# Substitutions in a minibinder against the phosphodiesterase CpdA

The target is the bacterial 3',5'-cyclic adenosine monophosphate phosphodiesterase CpdA.

Target sequence: MIYFTSDTHFCHSNVINLCERPFKSVHHMNNTLIHNWNAYVTKRDEIYILGDFLYRGTGQDANQILHRLNGKKFLIRGNHDKFLNDPEFDTSMFEWVKDYYEMDYQKQKIVMFHYPILEWQGYFRDSIHLYGHVHNASKDPEQLKRLSVLGSRAINVGVDVNNFFPVSINDILRKAQR

Starting binder sequence: MEEYLKEFESLSPEESKRVYERLKKAFKEAGSKVTVKYGRKYPAIFMYEDPKDVEIIRKVLEER

Computed backbone of the complex, before any changes:
């Protein structure tokens, strides 16, 4: 099975207040995010992380969290993933790290980038765009209006709008049909 | 609080299904806003630490 997530912000205690996340502490948040991930993702599954995976933690914190997370992990780089530059971080924890990725799944093109793209590759040919970064933008009416221009084939896979669960490829395909 | 997450992860497949159904029923009857989903392996939940909701979880796990 293929899964997607974004903007977990592991180790980022301030994100709890900034994004109104329903957690009492950074430890509660980290453990709940791991618990929810592992409830769906098996060791044989693939998961694509669309950036902002960990912030304010060390490379060793990232190693420990990634060791607890199931699945083959692919990172699309966000704007806060500075742990990647820590010498103590084990880069083999990811299958790869890229800034942008296009997947072909059963003749469906899926374009992945940390940021929402206004007109992505294959936009006029029914390609799907997955993004993160904007967290819970639905709480800002002006931001929501700007994002609504993208249509149903642009899908936010961030934890803040997905009940802190990963999103399956089947859920993505279903959301794109609406 | 984290202890009940680890306890969910240790359940057998049969226990996991039974605990999920009991939690879903108990939270609905209590009018709780807790989200409960059934994963491939065990129940997945998220919530604030409301003492009422934590007590429901403990009671269901004790009766598994």
């Amino acid at each position: 099975m293929i899964y997607f997530t974004s903007d977990t912000h592991f180790c980022h205690s301030n994100v709890i207040n900034l994004c109104e996340r329903p957690f009492k502490s950074v430890h509660h948040m980290n453990n709940t995010l791991i618990h929810n991930w592992n409830a769906y993702v098996t060791k044989r599954d693939e998961i694509y992380i669309l950036g902002d995976f960990l912030y304010r933690g060390t490379g060793q914190d990232a190693n420990q969290i990634l060791h607890r997370l199931n699945g083959k992990k692919f990172l699309i780089r966000g704007n806060h993933d500075k742990f990647l530059n820590d010498p103590e971080f084990d880069t083999s924890m990811f299958e790869w790290v890229k800034d942008y990725y296009e997947m072909d799944y059963q003749k469906q093109k899926i374009v992945m980038f940390h940021y929402p793209i206004l007109e992505w590759q294959g936009y006029f040919r029914d390609s799907i765009h997955l993004y993160g970064h904007v967290h819970n933008a639905s709480k800002d009416p002006e931001q929501l209006k700007r994002l609504s221009v993208l249509g149903s084939r642009a899908i936010n896979v961030g934890v803040d709008v997905n009940n802190f669960f990963p999103v399956s490829i089947n859920d993505i395909l279903r959301k794109a049909q609406r | 609080m984290e202890e009940y997450l680890k306890e969910f992860e240790s359940l057998s497949p049969e226990e996991s299904k039974r605990v999920y159904e009991r939690l879903k029923k108990a939270f609905k009857e209590a009018g709780s806003k807790v989200t409960v989903k059934y994963g491939r392996k065990y129940p997945a939940i998220f919530m604030y630490e409301d003492p009422k909701d934590v007590e429901i979880i403990r009671k269901v796990l004790e009766e598994r």

All structures and changes in binding described here are computed predictions, not laboratory measurements.

## 1. Y42S

Y42S is likely detrimental to binding, relative to the starting design. The binder's Y42, in a loop, rests against target H35, N38 and A39 and hydrogen-bonds to the backbone of H35 and A39. The mutant cannot be placed confidently on the target. Serine keeps a hydroxyl but is probably too short to replace the ring. The start remains the running best.

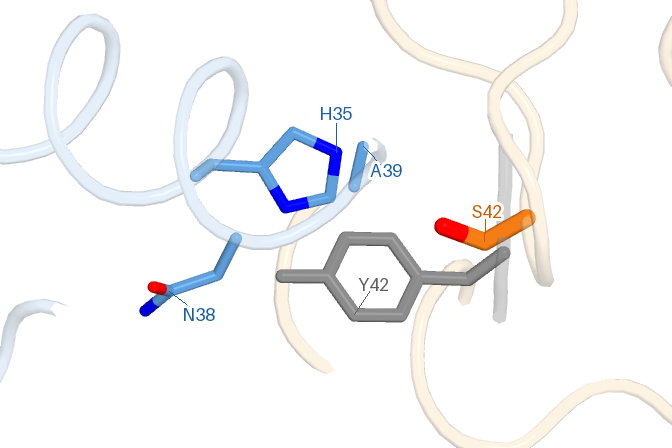
Y42S beside target H35, N38 and A39, with the old side chain gray, the new one orange and target residues blue. Here and below, any dashes link polar atoms that lie close in one sampled model; the description keeps to bonds found in a majority of the models.

## 2. T35V+Y38P+Y48N

Incorporating T35V+Y38P+Y48N is predicted to boost affinity. On the binder's first strand, T35 has no steady partner, whereas V35 meets target F165, a natural match for a nonpolar side chain. In the loops, P38 gives up a faint contact with target Y40, and N48 only grazes target P22, against which Y48 packed.

Elsewhere, binder Y42 loses its hydrogen bonds to the target backbone, and binder F46 loses touch with target N163. This mutant alone cannot show which substitution helps. All three are carried forward.

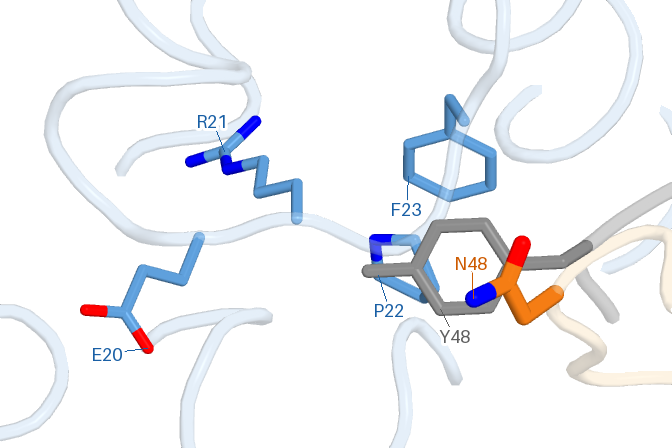
Y48N beside target E20, R21, P22 and F23.

## 3. I45F+F46A+N48P

If the binder undergoes I45F+F46A+N48P, the complex is expected to form less readily. On the running best's second strand, the backbone of I45 hydrogen-bonds to target N36 and F46 covers target P22 and F164, while nearby binder N48 brushes the same proline. No reliable arrangement emerges for the mutant, which is dropped. Alanine may leave the hydrophobic patch uncovered, though either other substitution could contribute.

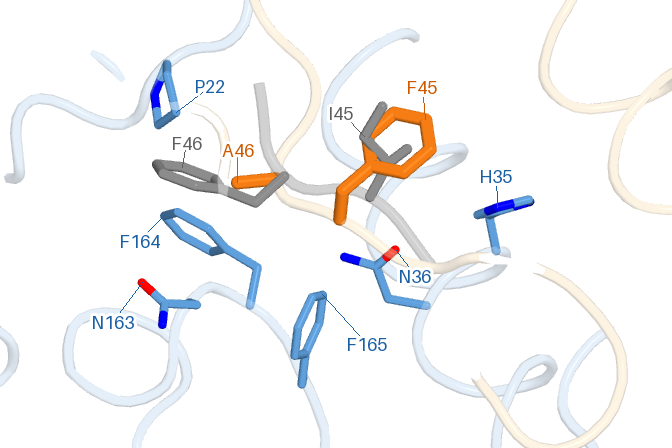
F46A and I45F near target P22, N36, F164 and F165.

## 4. Y42R

For Y42R, predicted affinity is severely compromised. Even without its hydrogen bonds, binder Y42 lies against target H35, N38 and A39, and with arginine the binder's placement becomes uncertain. Arginine has the length that serine lacks, so reach alone seems insufficient: a flexible, charged chain may sit poorly where a flat ring fits. Tyrosine stays.

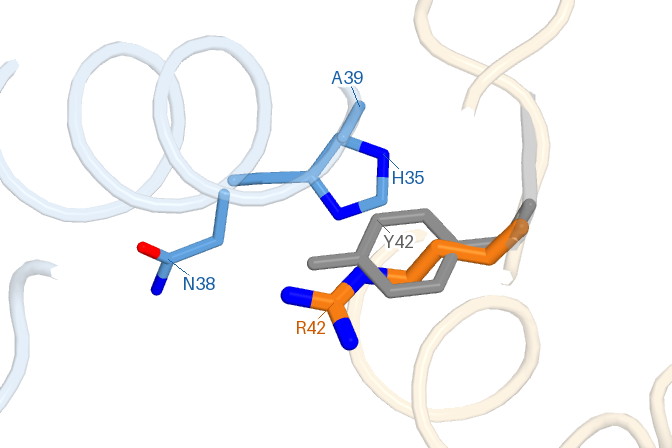
Y42R beside target H35, N38 and A39.

## 5. E2D+R40K

E2D+R40K is likely to weaken binding relative to the running best. Binder E2, near the N-terminus, only skims target H28. The binder's loop residue R40 does more, forming a salt bridge with target D45, touching T42 and pairing backbone to backbone with A39. The mutant has no dependable bound structure and is set aside. Both charges are conserved, so side-chain length or shape probably matters at one or both positions.

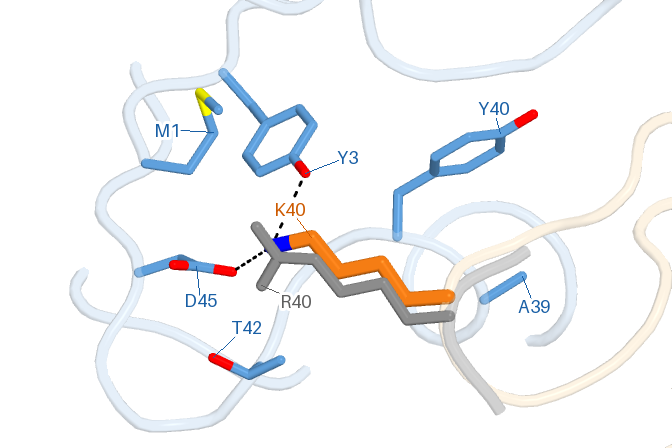
R40K near target Y3, A39, Y40, T42 and D45.

## 6. K37Y

Incorporating K37Y is predicted to reduce affinity sharply. On the binder's first strand, K37 lies against target Y40 and F165. Another aromatic ring might seem a good partner for those two, yet the mutant finds no convincing position. A rigid, bulky ring may not fit where lysine can bend. The running best is unchanged.

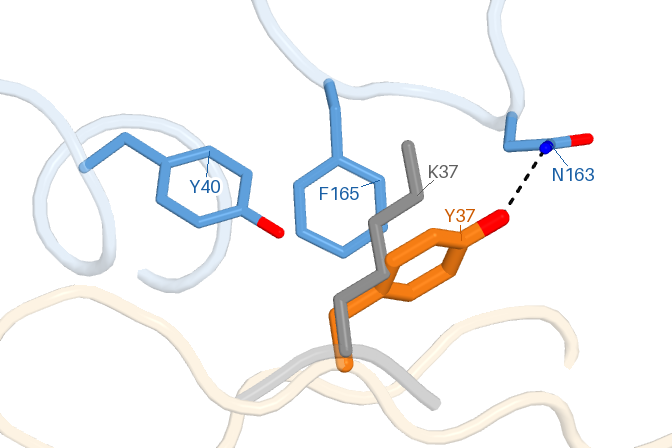
K37Y beside target Y40, N163 and F165.

## 7. I45F

With I45F alone, the complex is expected to form less readily. This binder strand position hydrogen-bonds to target N36 through its backbone before and after, and the ring adds no contact of its own. Binder Y42 regains its bonds to the backbone of target H35 and A39, and binder F46 reaches target N163 again, while binder K37 loses target Y40. These contacts do not explain the decline. Isoleucine is retained.

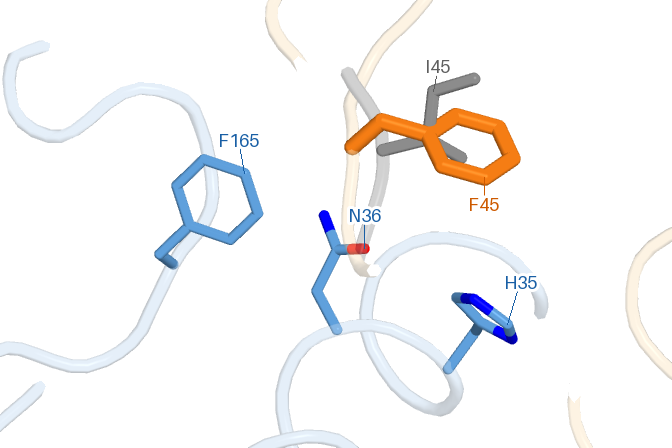
I45F near target H35, N36 and F165.

## 8. L5Q+R40G+F46V

For L5Q+R40G+F46V, predicted affinity is compromised. Three binder contact points change together: L5 in the first helix, against target N31 and H35; R40, salt-bridged to target D45; and F46, over target P22 and F164. The first becomes polar, the second loses its side chain and the third shrinks. The mutant's contacts are too uncertain to read, and no single substitution can be blamed. None is kept.

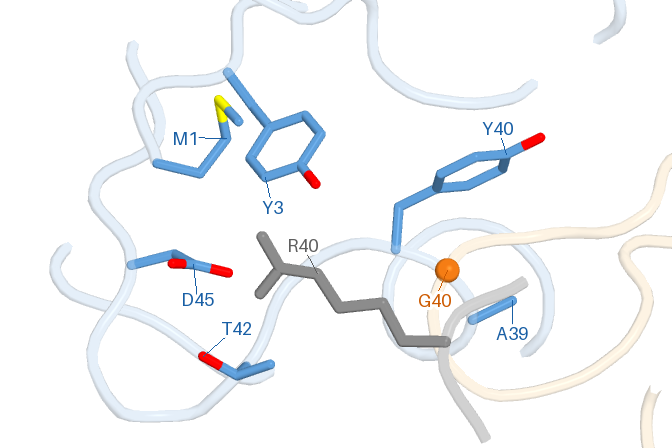
R40G near target Y3, A39, Y40, T42 and D45.

## 9. F46I

F46I is likely beneficial for binding, relative to the running best. Where phenylalanine touches target P22 and F164, isoleucine also reaches N163 and F165. A compact aliphatic side chain may settle among these target loops more easily than a broad ring.

The binder also gains hydrogen bonds elsewhere: Y4 to target H28, the K41 backbone to that of target A39, and Y42 to the backbone of target H35. Binder K37 and R40 lose their packing against target Y40 and T42, respectively. This mutant becomes the running best.

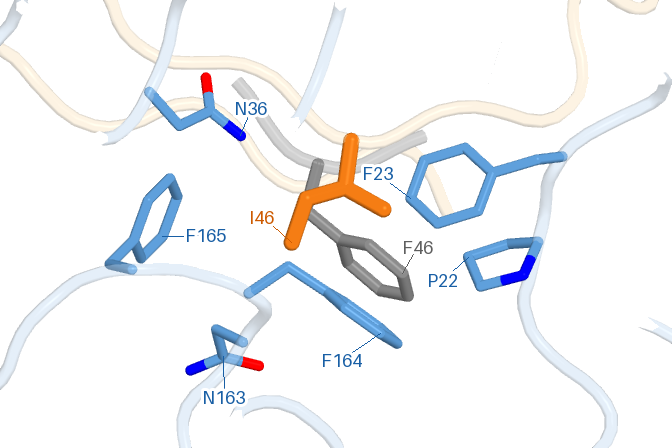
F46I among target P22, F23, N163, F164 and F165.

## 10. L5S

Incorporating L5S is predicted to reduce affinity greatly. From the binder's first helix, L5 presses against N31 and H35, a turn apart on a target helix. Even polar residues offer surfaces for a leucine to cover, and small, polar serine probably leaves a gap there. The mutant yields no trustworthy complex, and leucine stays.

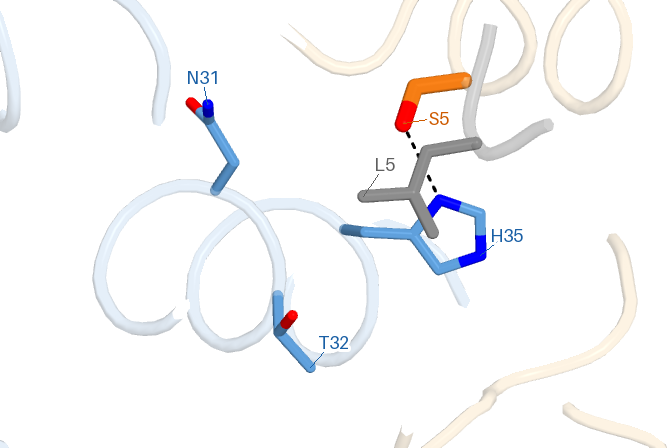
L5S beside target N31, T32 and H35.

## 11. E2D+Y42H

If the binder undergoes E2D+Y42H, the complex is expected to form far less readily. Binder E2 now rests on target H28, while binder Y42 covers target H35, N38 and A39 and bonds to the backbone there. The mutant cannot be positioned reliably and is discarded. Histidine is aromatic but lacks tyrosine's reach, which may matter, although the shorter acid at position 2 could share the blame.

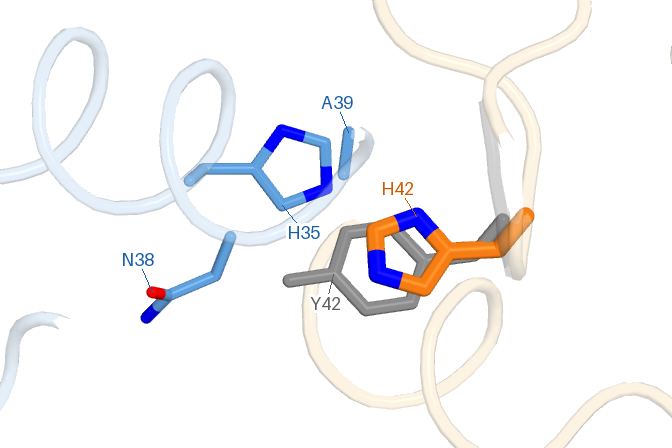
Y42H beside target H35, N38 and A39.

## 12. K37A+I46L

For K37A+I46L, predicted affinity is improved. Binder A37 keeps lysine's contact with target F165 using only a methyl group, suggesting that the long, charged chain is unnecessary. Binder L46 keeps target P22, N163 and F164, and trades F165 for F23 within the same largely hydrophobic patch. Their effects cannot be separated here, and both enter the running best.

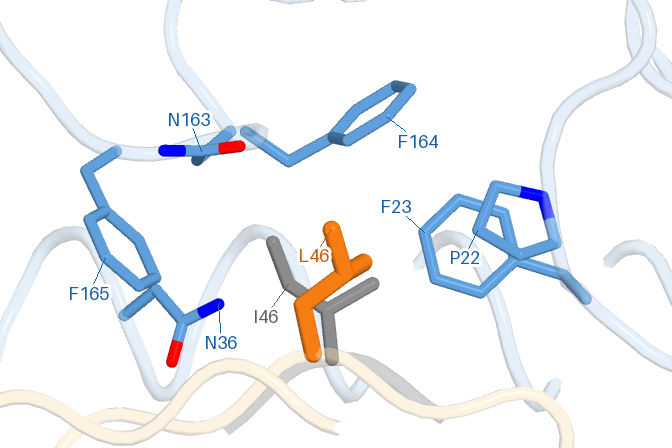
I46L among target P22, F23, N163, F164 and F165.

## 13. N48Y

N48Y, which restores the starting residue, is likely very detrimental to binding relative to the running best. Either side chain in this binder loop touches target P22. The differences lie elsewhere, as binder E2 and Y4 lose their hydrogen bonds to target N31 and H28, respectively. The larger ring may nudge the binder's N-terminal end away from the target helix. Asparagine stays, and the result suggests that it helped in mutant 2.

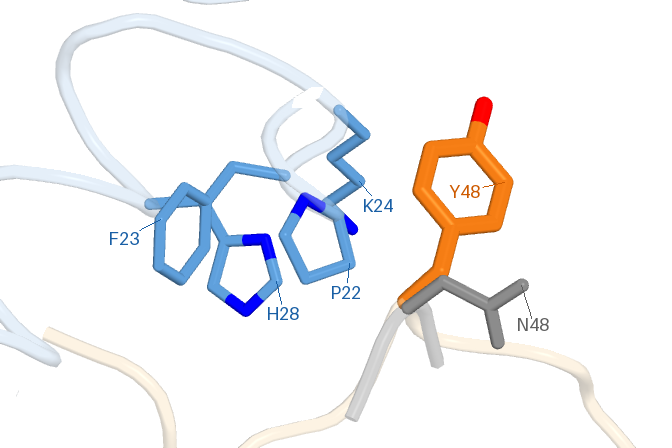
N48Y near target P22, F23, K24 and H28.

## 14. A37K

Incorporating A37K is predicted to reduce affinity substantially. The strand position still touches target F165, but binder Y4 loses its hydrogen bond to target H28. This reversal isolates one half of mutant 12 and points to alanine as the likely source of that gain. Since tyrosine also fares worse than lysine, space here is probably tight. Alanine is retained.

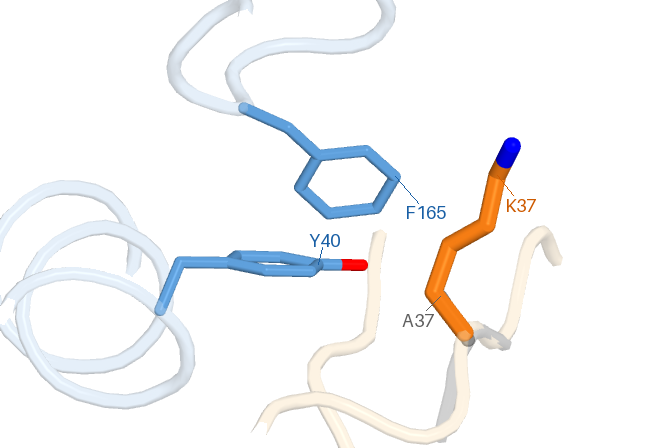
A37K beside target Y40 and F165.

## 15. M1L

With M1L, the complex is expected to form far less readily. The binder's first residue leans on target N31, and the mutant has no well-defined bound position. Branched leucine may fit less well than flexible methionine, but this modest contact does not explain so large an effect. Methionine stays.

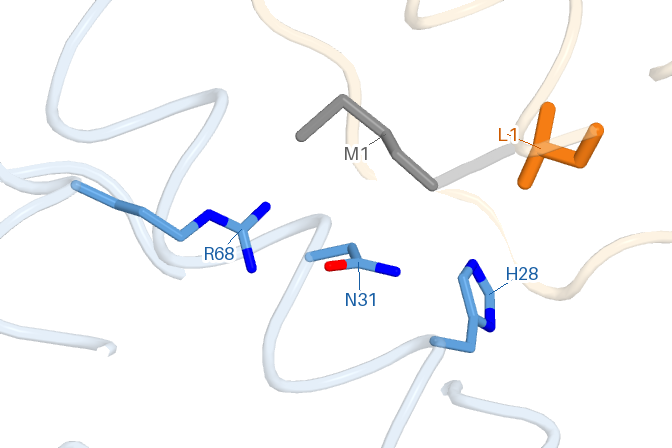
M1L, laid onto the earlier design's pose, near target H28, N31 and R68.

## 16. Y42Q

For Y42Q, predicted affinity is heavily compromised. In the running best, Y42 lies across target H35, N38 and A39 and hydrogen-bonds to the H35 backbone. Glutamine can also donate a hydrogen bond, yet the mutant gives no credible placement and is dropped. The combination of a broad ring and a hydroxyl at its tip, which no tested replacement offers, seems to suit this site.

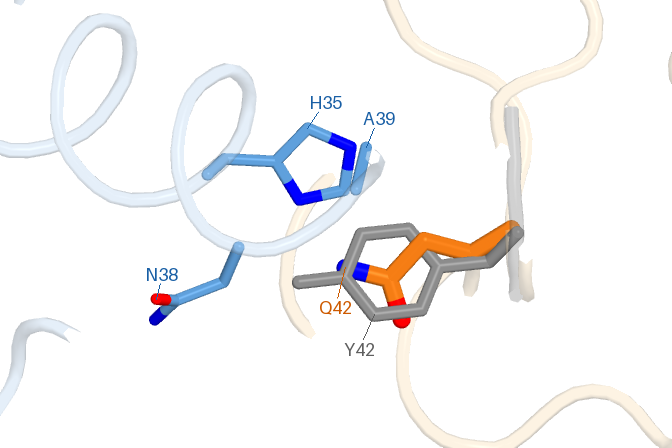
Y42Q beside target H35, N38 and A39.

## 17. L46V

L46V is likely beneficial for binding, relative to the running best. Binder V46 keeps target P22, F23 and F164 and exchanges polar N163 for F165, leaving it with wholly nonpolar partners. Valine's branching next to the backbone also suits a strand, which may contribute. The decline in mutant 8 may therefore owe more to L5Q or R40G, although the surrounding sequence differs. Valine is carried forward.

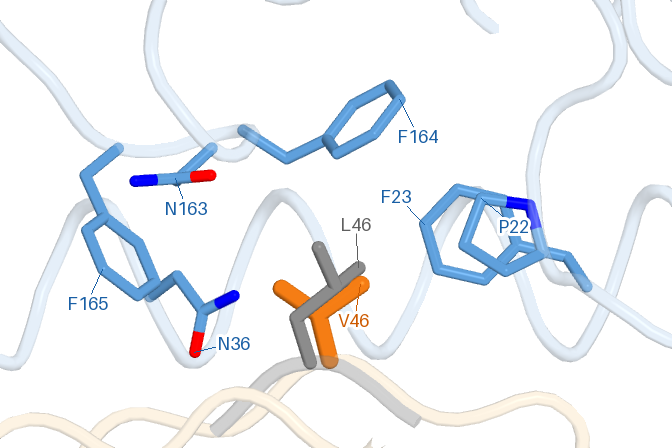
L46V among target P22, F23, N163, F164 and F165.

## The overall best design

Mutant 17 is the overall best. It differs from the start by T35V+K37A+Y38P+F46V+Y48N, is predicted to bind far better, and has a confidently modelled interface.

Final binder sequence: MEEYLKEFESLSPEESKRVYERLKKAFKEAGSKVVVAPGRKYPAIVMNEDPKDVEIIRKVLEER

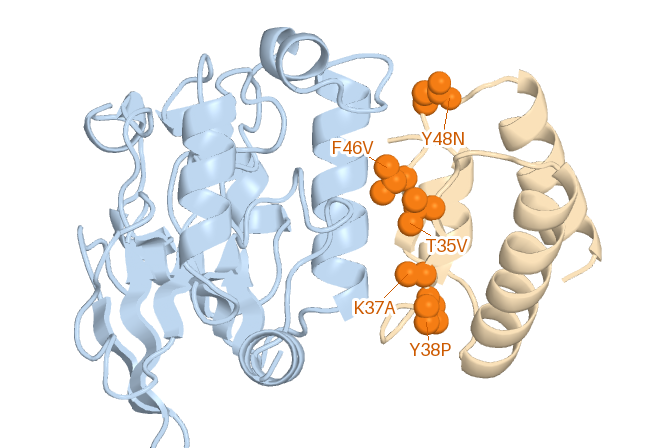
The whole final complex, with the target pale blue, the binder pale orange and the side chains that differ from the start as orange spheres.

## What CpdA wants from a binder

Along the target helix spanning H28 to Y40, the predictions favor tyrosine at binder position 42, leucine at 5 and, for less clear reasons, methionine at 1. Target H35 is a hub, contacted by binder L5, F8, E9, Y42 and P43. Around it, binder E2 and Y4 hydrogen-bond to target N31 and H28, and binder R40 and E49 form salt bridges with target D45 and K24, though none of these four is tested alone.

At the hydrophobic patch of target P22, F23, F164 and F165, the predictions favor compact nonpolar side chains: valine at binder position 46 and alanine at 37. Binder V35 joins them, but its own contribution is not isolated. Beside the patch, the preferred binder residues are asparagine at 48 and isoleucine at 45, which engages the target through its backbone.

The predictions disfavor aromatic rings at binder positions 37, 45, 46 and 48, lysine at 37, serine at 5, leucine at 1 and every tested replacement of Y42. Overall, they favor keeping substantial side chains against the target helix while presenting small ones to its hydrophobic loops.